# Fitting a minibinder to a Kazal-like domain

Let's begin with the surface our binder covers: a spread of loops and strands where aromatic rings lie among charged side chains. It belongs to a Kazal-like domain-containing protein from Enterococcus faecium. A 93-residue minibinder meets it with an N-terminal loop and two helices.

Here is the target: MFSNRECFWGRYQIPINQFNQKHCWPPTYIRCDCSELAKHQYCRKNGHYYDTYIWQCSNCRNQYRLIKGTTNFEKIK

And here is the starting binder: GPETEKIDLVGLSPERLAQILVEMLGEGINPMLELMLEADSPGHRREIARELEIRVRANARNVAKLARASKAEEREIFRLAMRRIRRKWRARQ

Predicted starting complex, target first:
Amino acid sequence: MFSNRECFWGRYQIPINQFNQKHCWPPTYIRCDCSELAKHQYCRKNGHYYDTYIWQCSNCRNQYRLIKGTTNFEKIK
Amino acid sequence: GPETEKIDLVGLSPERLAQILVEMLGEGINPMLELMLEADSPGHRREIARELEIRVRANARNVAKLARASKAEEREIFRLAMRRIRRKWRARQ
């Protein structure tokens, strides 16, 4: 099952369709509506790395969230 | 924006696939290495290292699947990726 947005791990666009599974890293970037790339945000808390499920574009400030259990993103601001 | 590339993994050597894997995951690997530097005990550092290893193994499996690599090649990809990550860790100390 492919995503509703172009996904990139680093500079590579790779057809990984299972990144919503345990231990798999989500894409570093997704294609933003403004055509630039939105970057995955992470949180450091209590000495641990946490996935926020949010991607933010620095160009237009749009934010996207991974829809839980899928490989699809929804725009949240 | 950042330069991007579509890539076909089929036929690439385990060494190239390990290099690509580490580049793919760099934005996840680097923060975990920073957490290891900041760990308040050797036990906590080992816990973070184990989590990193588990994640690299899961993604080595995905890369190997896309590359149509054998199980032996998958193990080699993982081994070479971890070697690259350990070099990154040593360079940070």

Every structure and binding effect I describe is a computed prediction, presumably a sensible guess, but never a measurement. All substitutions are in the binder, and we compare each mutant with the template, meaning the best design so far.

## 1. Positions 5 and 31

When glutamate 5 to methionine and proline 31 to valine are modeled together, the complex is stabilized. Loop residue 5 loses its salt bridge to target Arg11 but keeps its backbone hydrogen bonds. In helix 1, Val31 adds target Arg44 to the proline's partners, Tyr42 and Tyr49. We can't apportion the credit, and both substitutions enter the template.

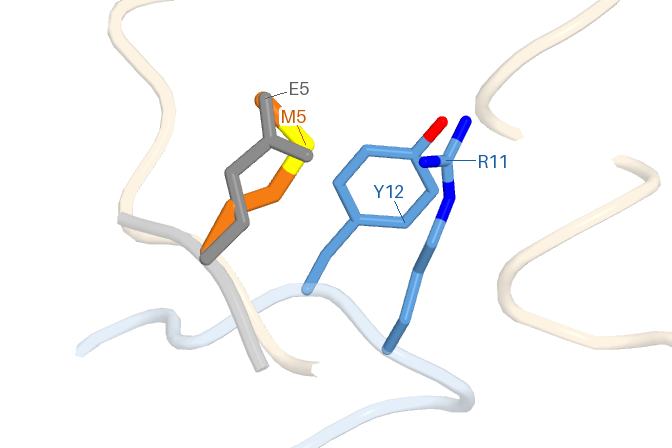
Glutamate 5 (gray, old) to methionine (orange, new), with target Arg11 and Tyr12 in blue. The close-ups each come from a single predicted structure, whose polar contacts are dashed; the discussion ignores those that don't recur across predictions.

## 2. Position 7

I'd call isoleucine 7 to leucine a heavy loser for predicted binding. Either side chain rests against target Tyr12, but the binder's Met24 now loses target Ile14. Perhaps isoleucine's branching suits this corner of the loop, though the contacts hardly explain so large a drop. We keep isoleucine.

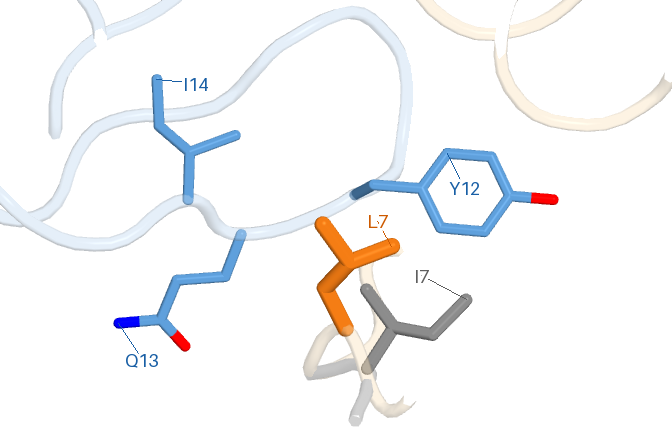
Isoleucine 7 to leucine, beside target Tyr12, Gln13 and Ile14.

## 3. Position 58

If the binder takes on alanine 58 to aspartate, its engagement is expected to be impaired. This helix 2 position lies against target His23 before and after. Aspartate gains no hydrogen bond, so I suspect it pays for shielding a charge from water and gets nothing back. Alanine stays.

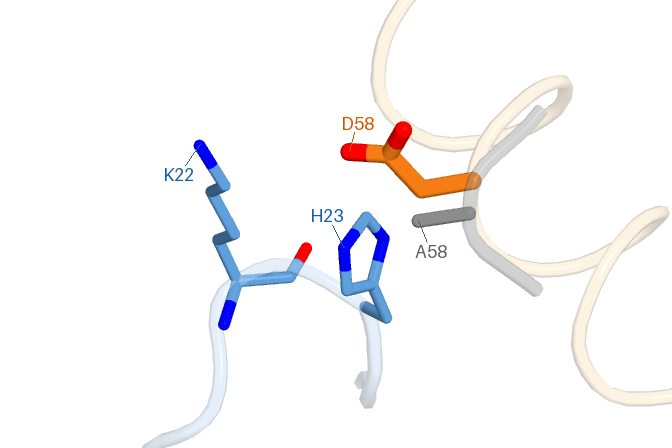
Alanine 58 to aspartate, near target Lys22 and His23.

## 4. Positions 2 and 35

For predicted binding, proline 2 to glutamine with leucine 35 to phenylalanine is very harmful. Loop residue 2 gains a hydrogen bond to target Tyr29 but leaves target Leu37. In helix 1, Phe35 trades target Gly47 and Tyr49 for Arg44. The ring may fit leucine's niche poorly, but either substitution could be responsible. We take neither.

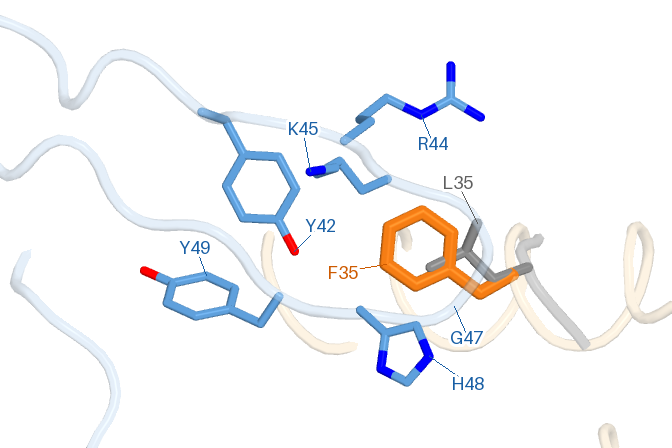
Leucine 35 to phenylalanine, among target Arg44, Gly47, His48 and Tyr49.

## 5. Position 66

The computed binding verdict on leucine 66 to glutamine: much worsened. From helix 2, leucine leans on target Gln18 and Phe19, whereas glutamine only hydrogen-bonds to that Gln18. Binder residues 31 and 35 also lose packing. An exposed hydrogen bond, competing with water, probably can't replace the nonpolar contact. Leucine remains.

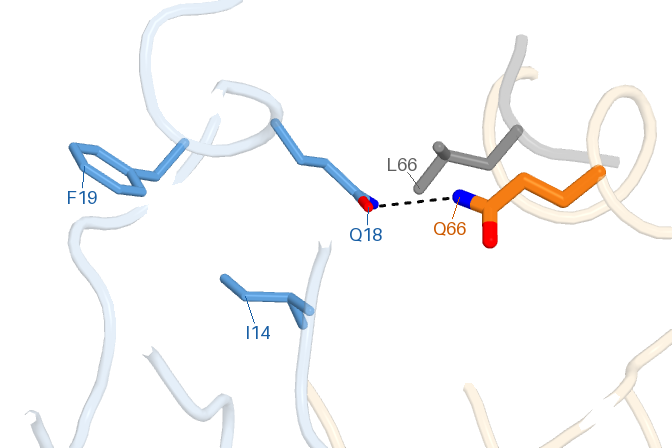
Leucine 66 to glutamine, with target Ile14, Gln18 and Phe19.

## 6. Positions 27 and 31

When glutamate 27 to leucine and valine 31 to isoleucine are modeled, the complex is strongly destabilized. Both sit in helix 1. Leu27 can't form glutamate's salt bridge to target Lys39, and Ile31, although larger than valine, loses target Arg44. Either loss could matter, and the template stands.

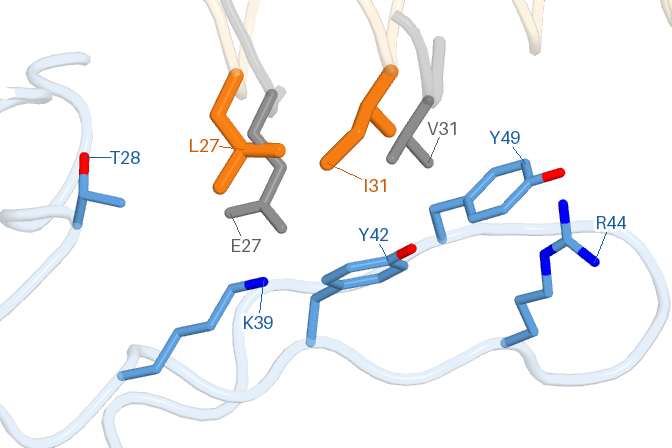
Glutamate 27 to leucine and valine 31 to isoleucine, facing target Lys39, Tyr42, Arg44 and Tyr49.

## 7. Position 28

I'd call glycine 28 to proline a winner for predicted binding. Glycine only grazes target Trp25 and Tyr49, while proline settles against both, and binder Asn59 gains a hydrogen bond to that tryptophan's backbone. Proline often disrupts helices, but here in helix 1 its compact ring seems to suit the aromatic surface. It joins the template.

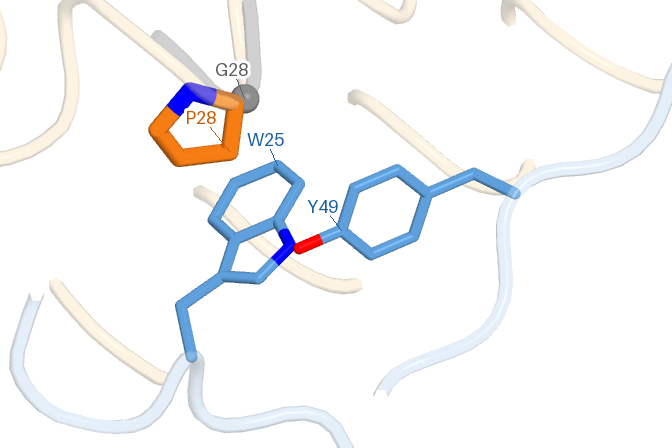
Glycine 28 to proline, beside target Trp25 and Tyr49.

## 8. Positions 6 and 51

If the binder takes on lysine 6 to glycine and glutamate 51 to lysine, its engagement is expected to be preserved. Loop residue 6 nearly lets go of target Gln13, while Lys51 in helix 2 gains a hydrogen bond to target His48. These effects may cancel, or both may be small. Neither substitution goes forward.

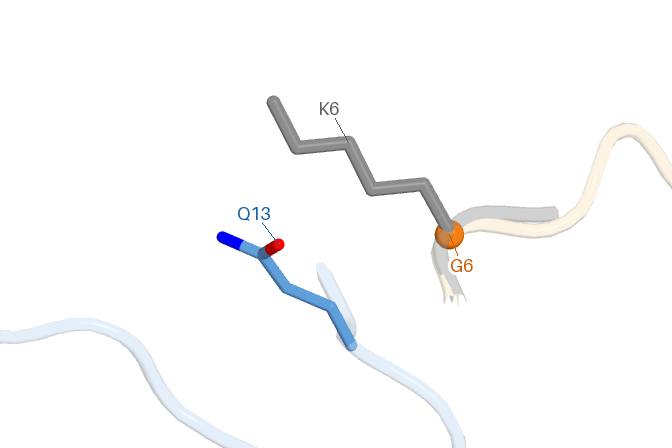
Lysine 6 to glycine, next to target Gln13.

## 9. Position 55

For modeled binding, arginine 55 to leucine is harmful. Arginine reaches from helix 2 along target His23, Trp25 and Tyr49, and forms a salt bridge with target Asp51. Leucine retains only the tryptophan, which suggests that length and charge are useful here. We keep arginine.

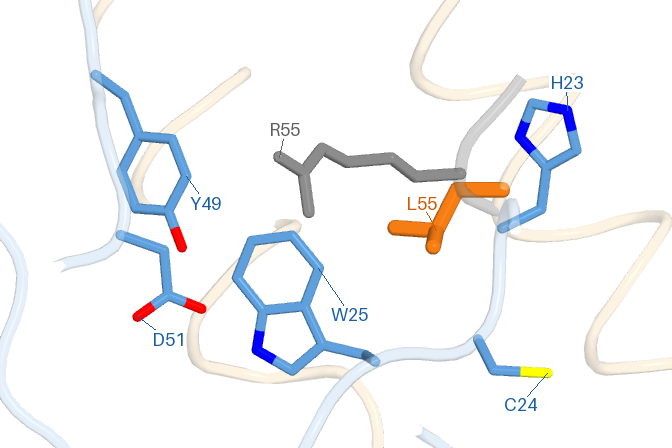
Arginine 55 to leucine, with target His23, Trp25, Tyr49 and Asp51.

## 10. Position 47

The predicted binding verdict on glutamate 47 to aspartate: steady. This helix 2 glutamate merely brushes target His48, and the shorter aspartate has no consistent partner. There is apparently little to lose, and the template is unchanged.

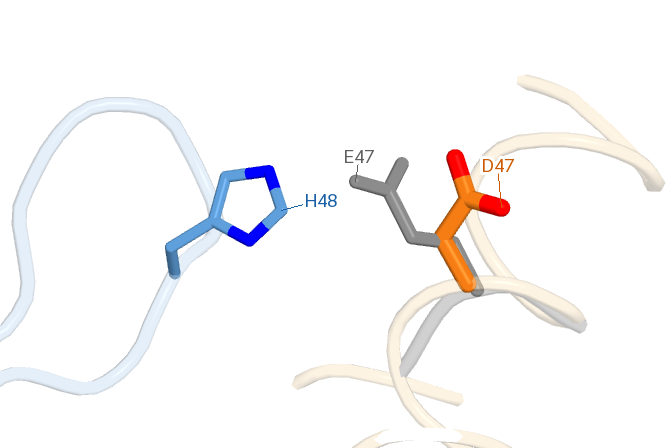
Glutamate 47 to aspartate, near target His48.

## 11. Positions 31 and 35

When valine 31 to asparagine and leucine 35 to glutamine are modeled, the complex is destabilized. Asn31 scarcely reaches target Tyr42 and Tyr49. Gln35 hydrogen-bonds to the latter's backbone but gives up target Arg44, Gly47 and His48. I infer that this face of helix 1 prefers nonpolar side chains, though we can't separate the substitutions. Both are dropped.

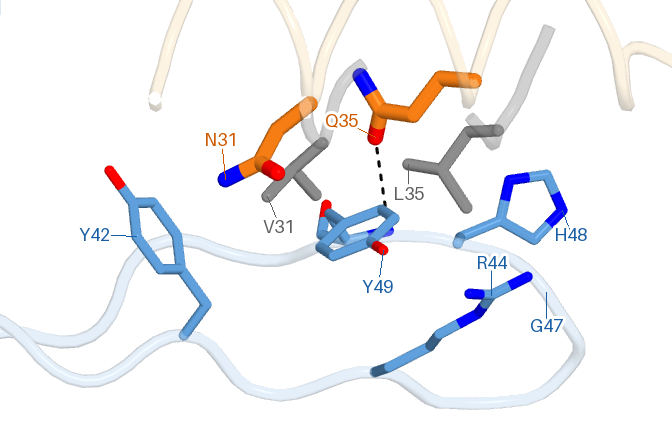
Valine 31 to asparagine and leucine 35 to glutamine, opposite target Tyr42, Arg44, His48 and Tyr49.

## 12. Positions 6 and 28

I'd call lysine 6 to arginine with proline 28 to isoleucine a loser for predicted binding. Arg6 adds a hydrogen bond to target Gln13, and Ile28 still meets target Trp25 and Tyr49. However, binder Met32 and Arg55 lose those respective rings. Isoleucine may displace its neighbors, but it isn't tested alone. The template holds.

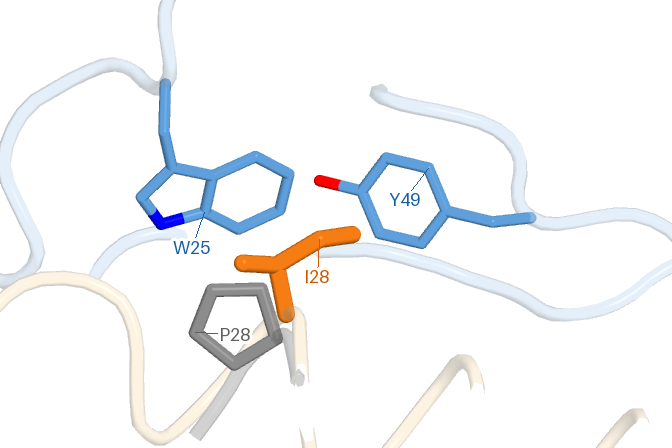
Proline 28 to isoleucine, beside target Trp25 and Tyr49.

## 13. Position 27

If the binder takes on glutamate 27 to arginine, its engagement is predicted to be impaired. The salt bridge to target Lys39 gives way to neighboring positive charges, and a new hydrogen bond to the backbone of target His40 apparently can't compensate. Like the earlier leucine, this points toward an acid here. Glutamate stays.

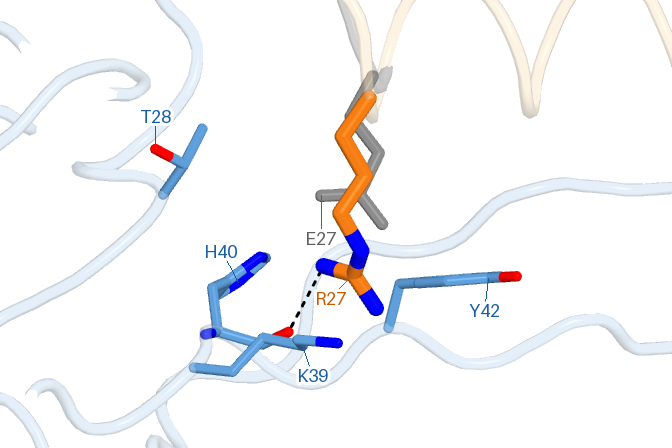
Glutamate 27 to arginine, with target Lys39, His40 and Tyr42.

## 14. Positions 6 and 38

For computed binding, lysine 6 to glutamine with glutamate 38 to aspartate is harmful. Gln6 hydrogen-bonds to target Gln13, and Asp38 in helix 1 preserves the salt bridge to target Arg44. Packing elsewhere is both gained and lost, so the contacts offer no clear explanation. We adopt neither.

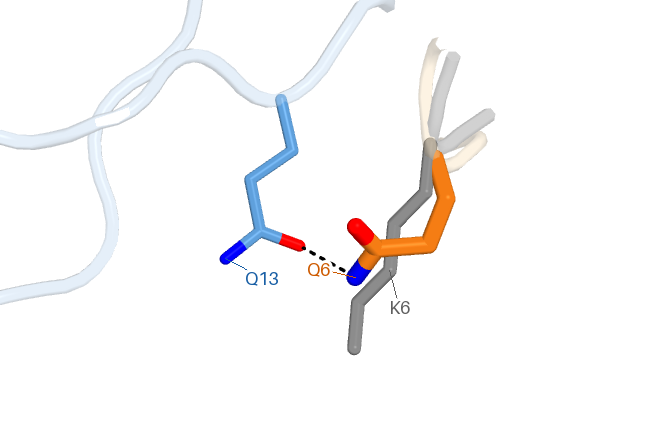
Lysine 6 to glutamine, next to target Gln13.

## 15. Positions 3 and 44

The modeled binding verdict on glutamate 3 to lysine with histidine 44 to tyrosine: worsened. Loop residue 3 only skims target Arg11 either way. In helix 2, Tyr44 keeps the hydrogen bond to target Gly47 and adds another to target His48. Charge reversal near the arginine, or packing lost at target Ile14 and Arg44, might outweigh that gain. Both are left behind.

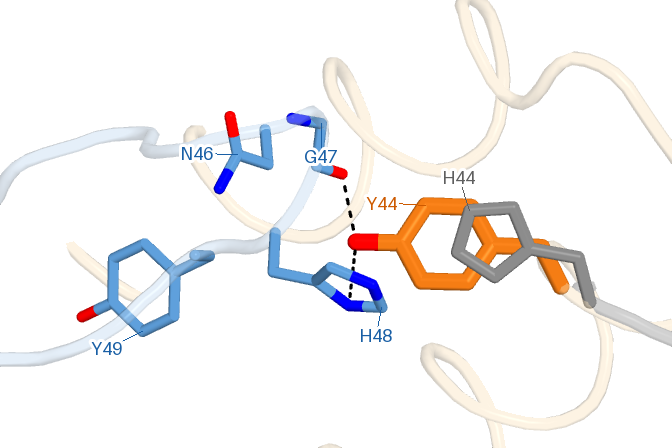
Histidine 44 to tyrosine, near target Gly47 and His48.

## 16. Position 5

When methionine 5 to glutamine is modeled, the complex's stability is essentially unaffected. Glutamine adds a hydrogen bond to target Arg11, while backbone pairing with target Arg11 and Gln13 and contact with target Tyr12 persist. Those shared features probably matter more than side-chain identity. Methionine remains.

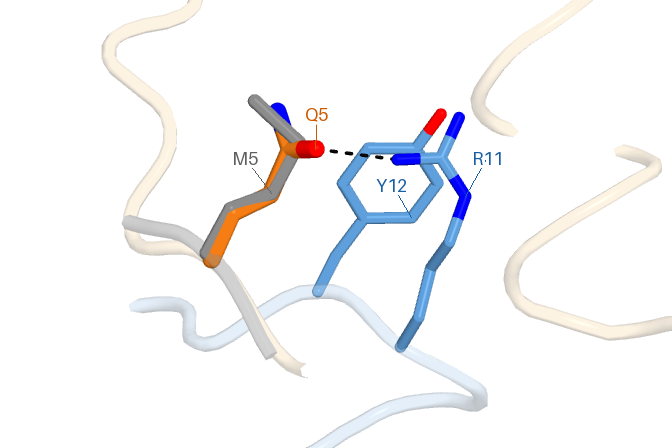
Methionine 5 to glutamine, with target Arg11 and Tyr12.

## 17. Position 25

I'd call leucine 25 to histidine a winner for predicted binding. From helix 1, leucine contacts target Trp25, while histidine also reaches target Trp9. Backbone hydrogen bonds appear between binder Ile7 and target Gln13, and between binder Met24 and target Gly10. The flat ring may fit the tryptophans better, helping the nearby backbone settle. We keep it.

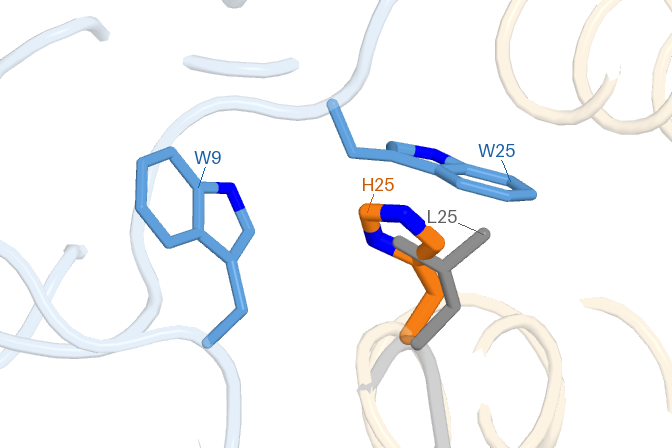
Leucine 25 to histidine, beside target Trp9 and Trp25.

## What this target wants

That mutant is our best design, with predicted binding far better than at the start. It carries glutamate 5 to methionine, leucine 25 to histidine, glycine 28 to proline and proline 31 to valine.

Here is its sequence: GPETMKIDLVGLSPERLAQILVEMHGEPINVMLELMLEADSPGHRREIARELEIRVRANARNVAKLARASKAEEREIFRLAMRRIRRKWRARQ

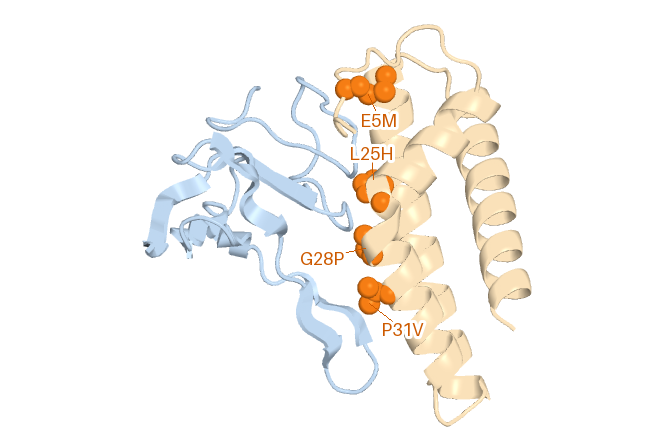
The final complex, with the target pale blue, the binder pale orange and the substituted side chains as orange spheres.

The predictions favor compact rings against the target's aromatics: binder His25 at target Trp9 and Trp25, and binder Pro28 at target Trp25 and Tyr49. Farther along helix 1, they favor modest nonpolar side chains, Val31 and Leu35, although that evidence comes from paired substitutions.

Around this center, they favor complementary charges, with binder Glu27 facing target Lys39 and binder Arg55 facing target Asp51. The binder's loop contributes backbone pairing, accepts methionine or glutamine at 5, and strongly prefers isoleucine to leucine at 7. Helix 2 does better with small Ala58 and nonpolar Leu66.

They argue against a positive charge at 27, aspartate at 58, leucine at 55, glutamine at 66 and, more tentatively, bulkier or polar residues at 31 and 35. Above all, they discourage giving up snug nonpolar packing just to gain a hydrogen bond.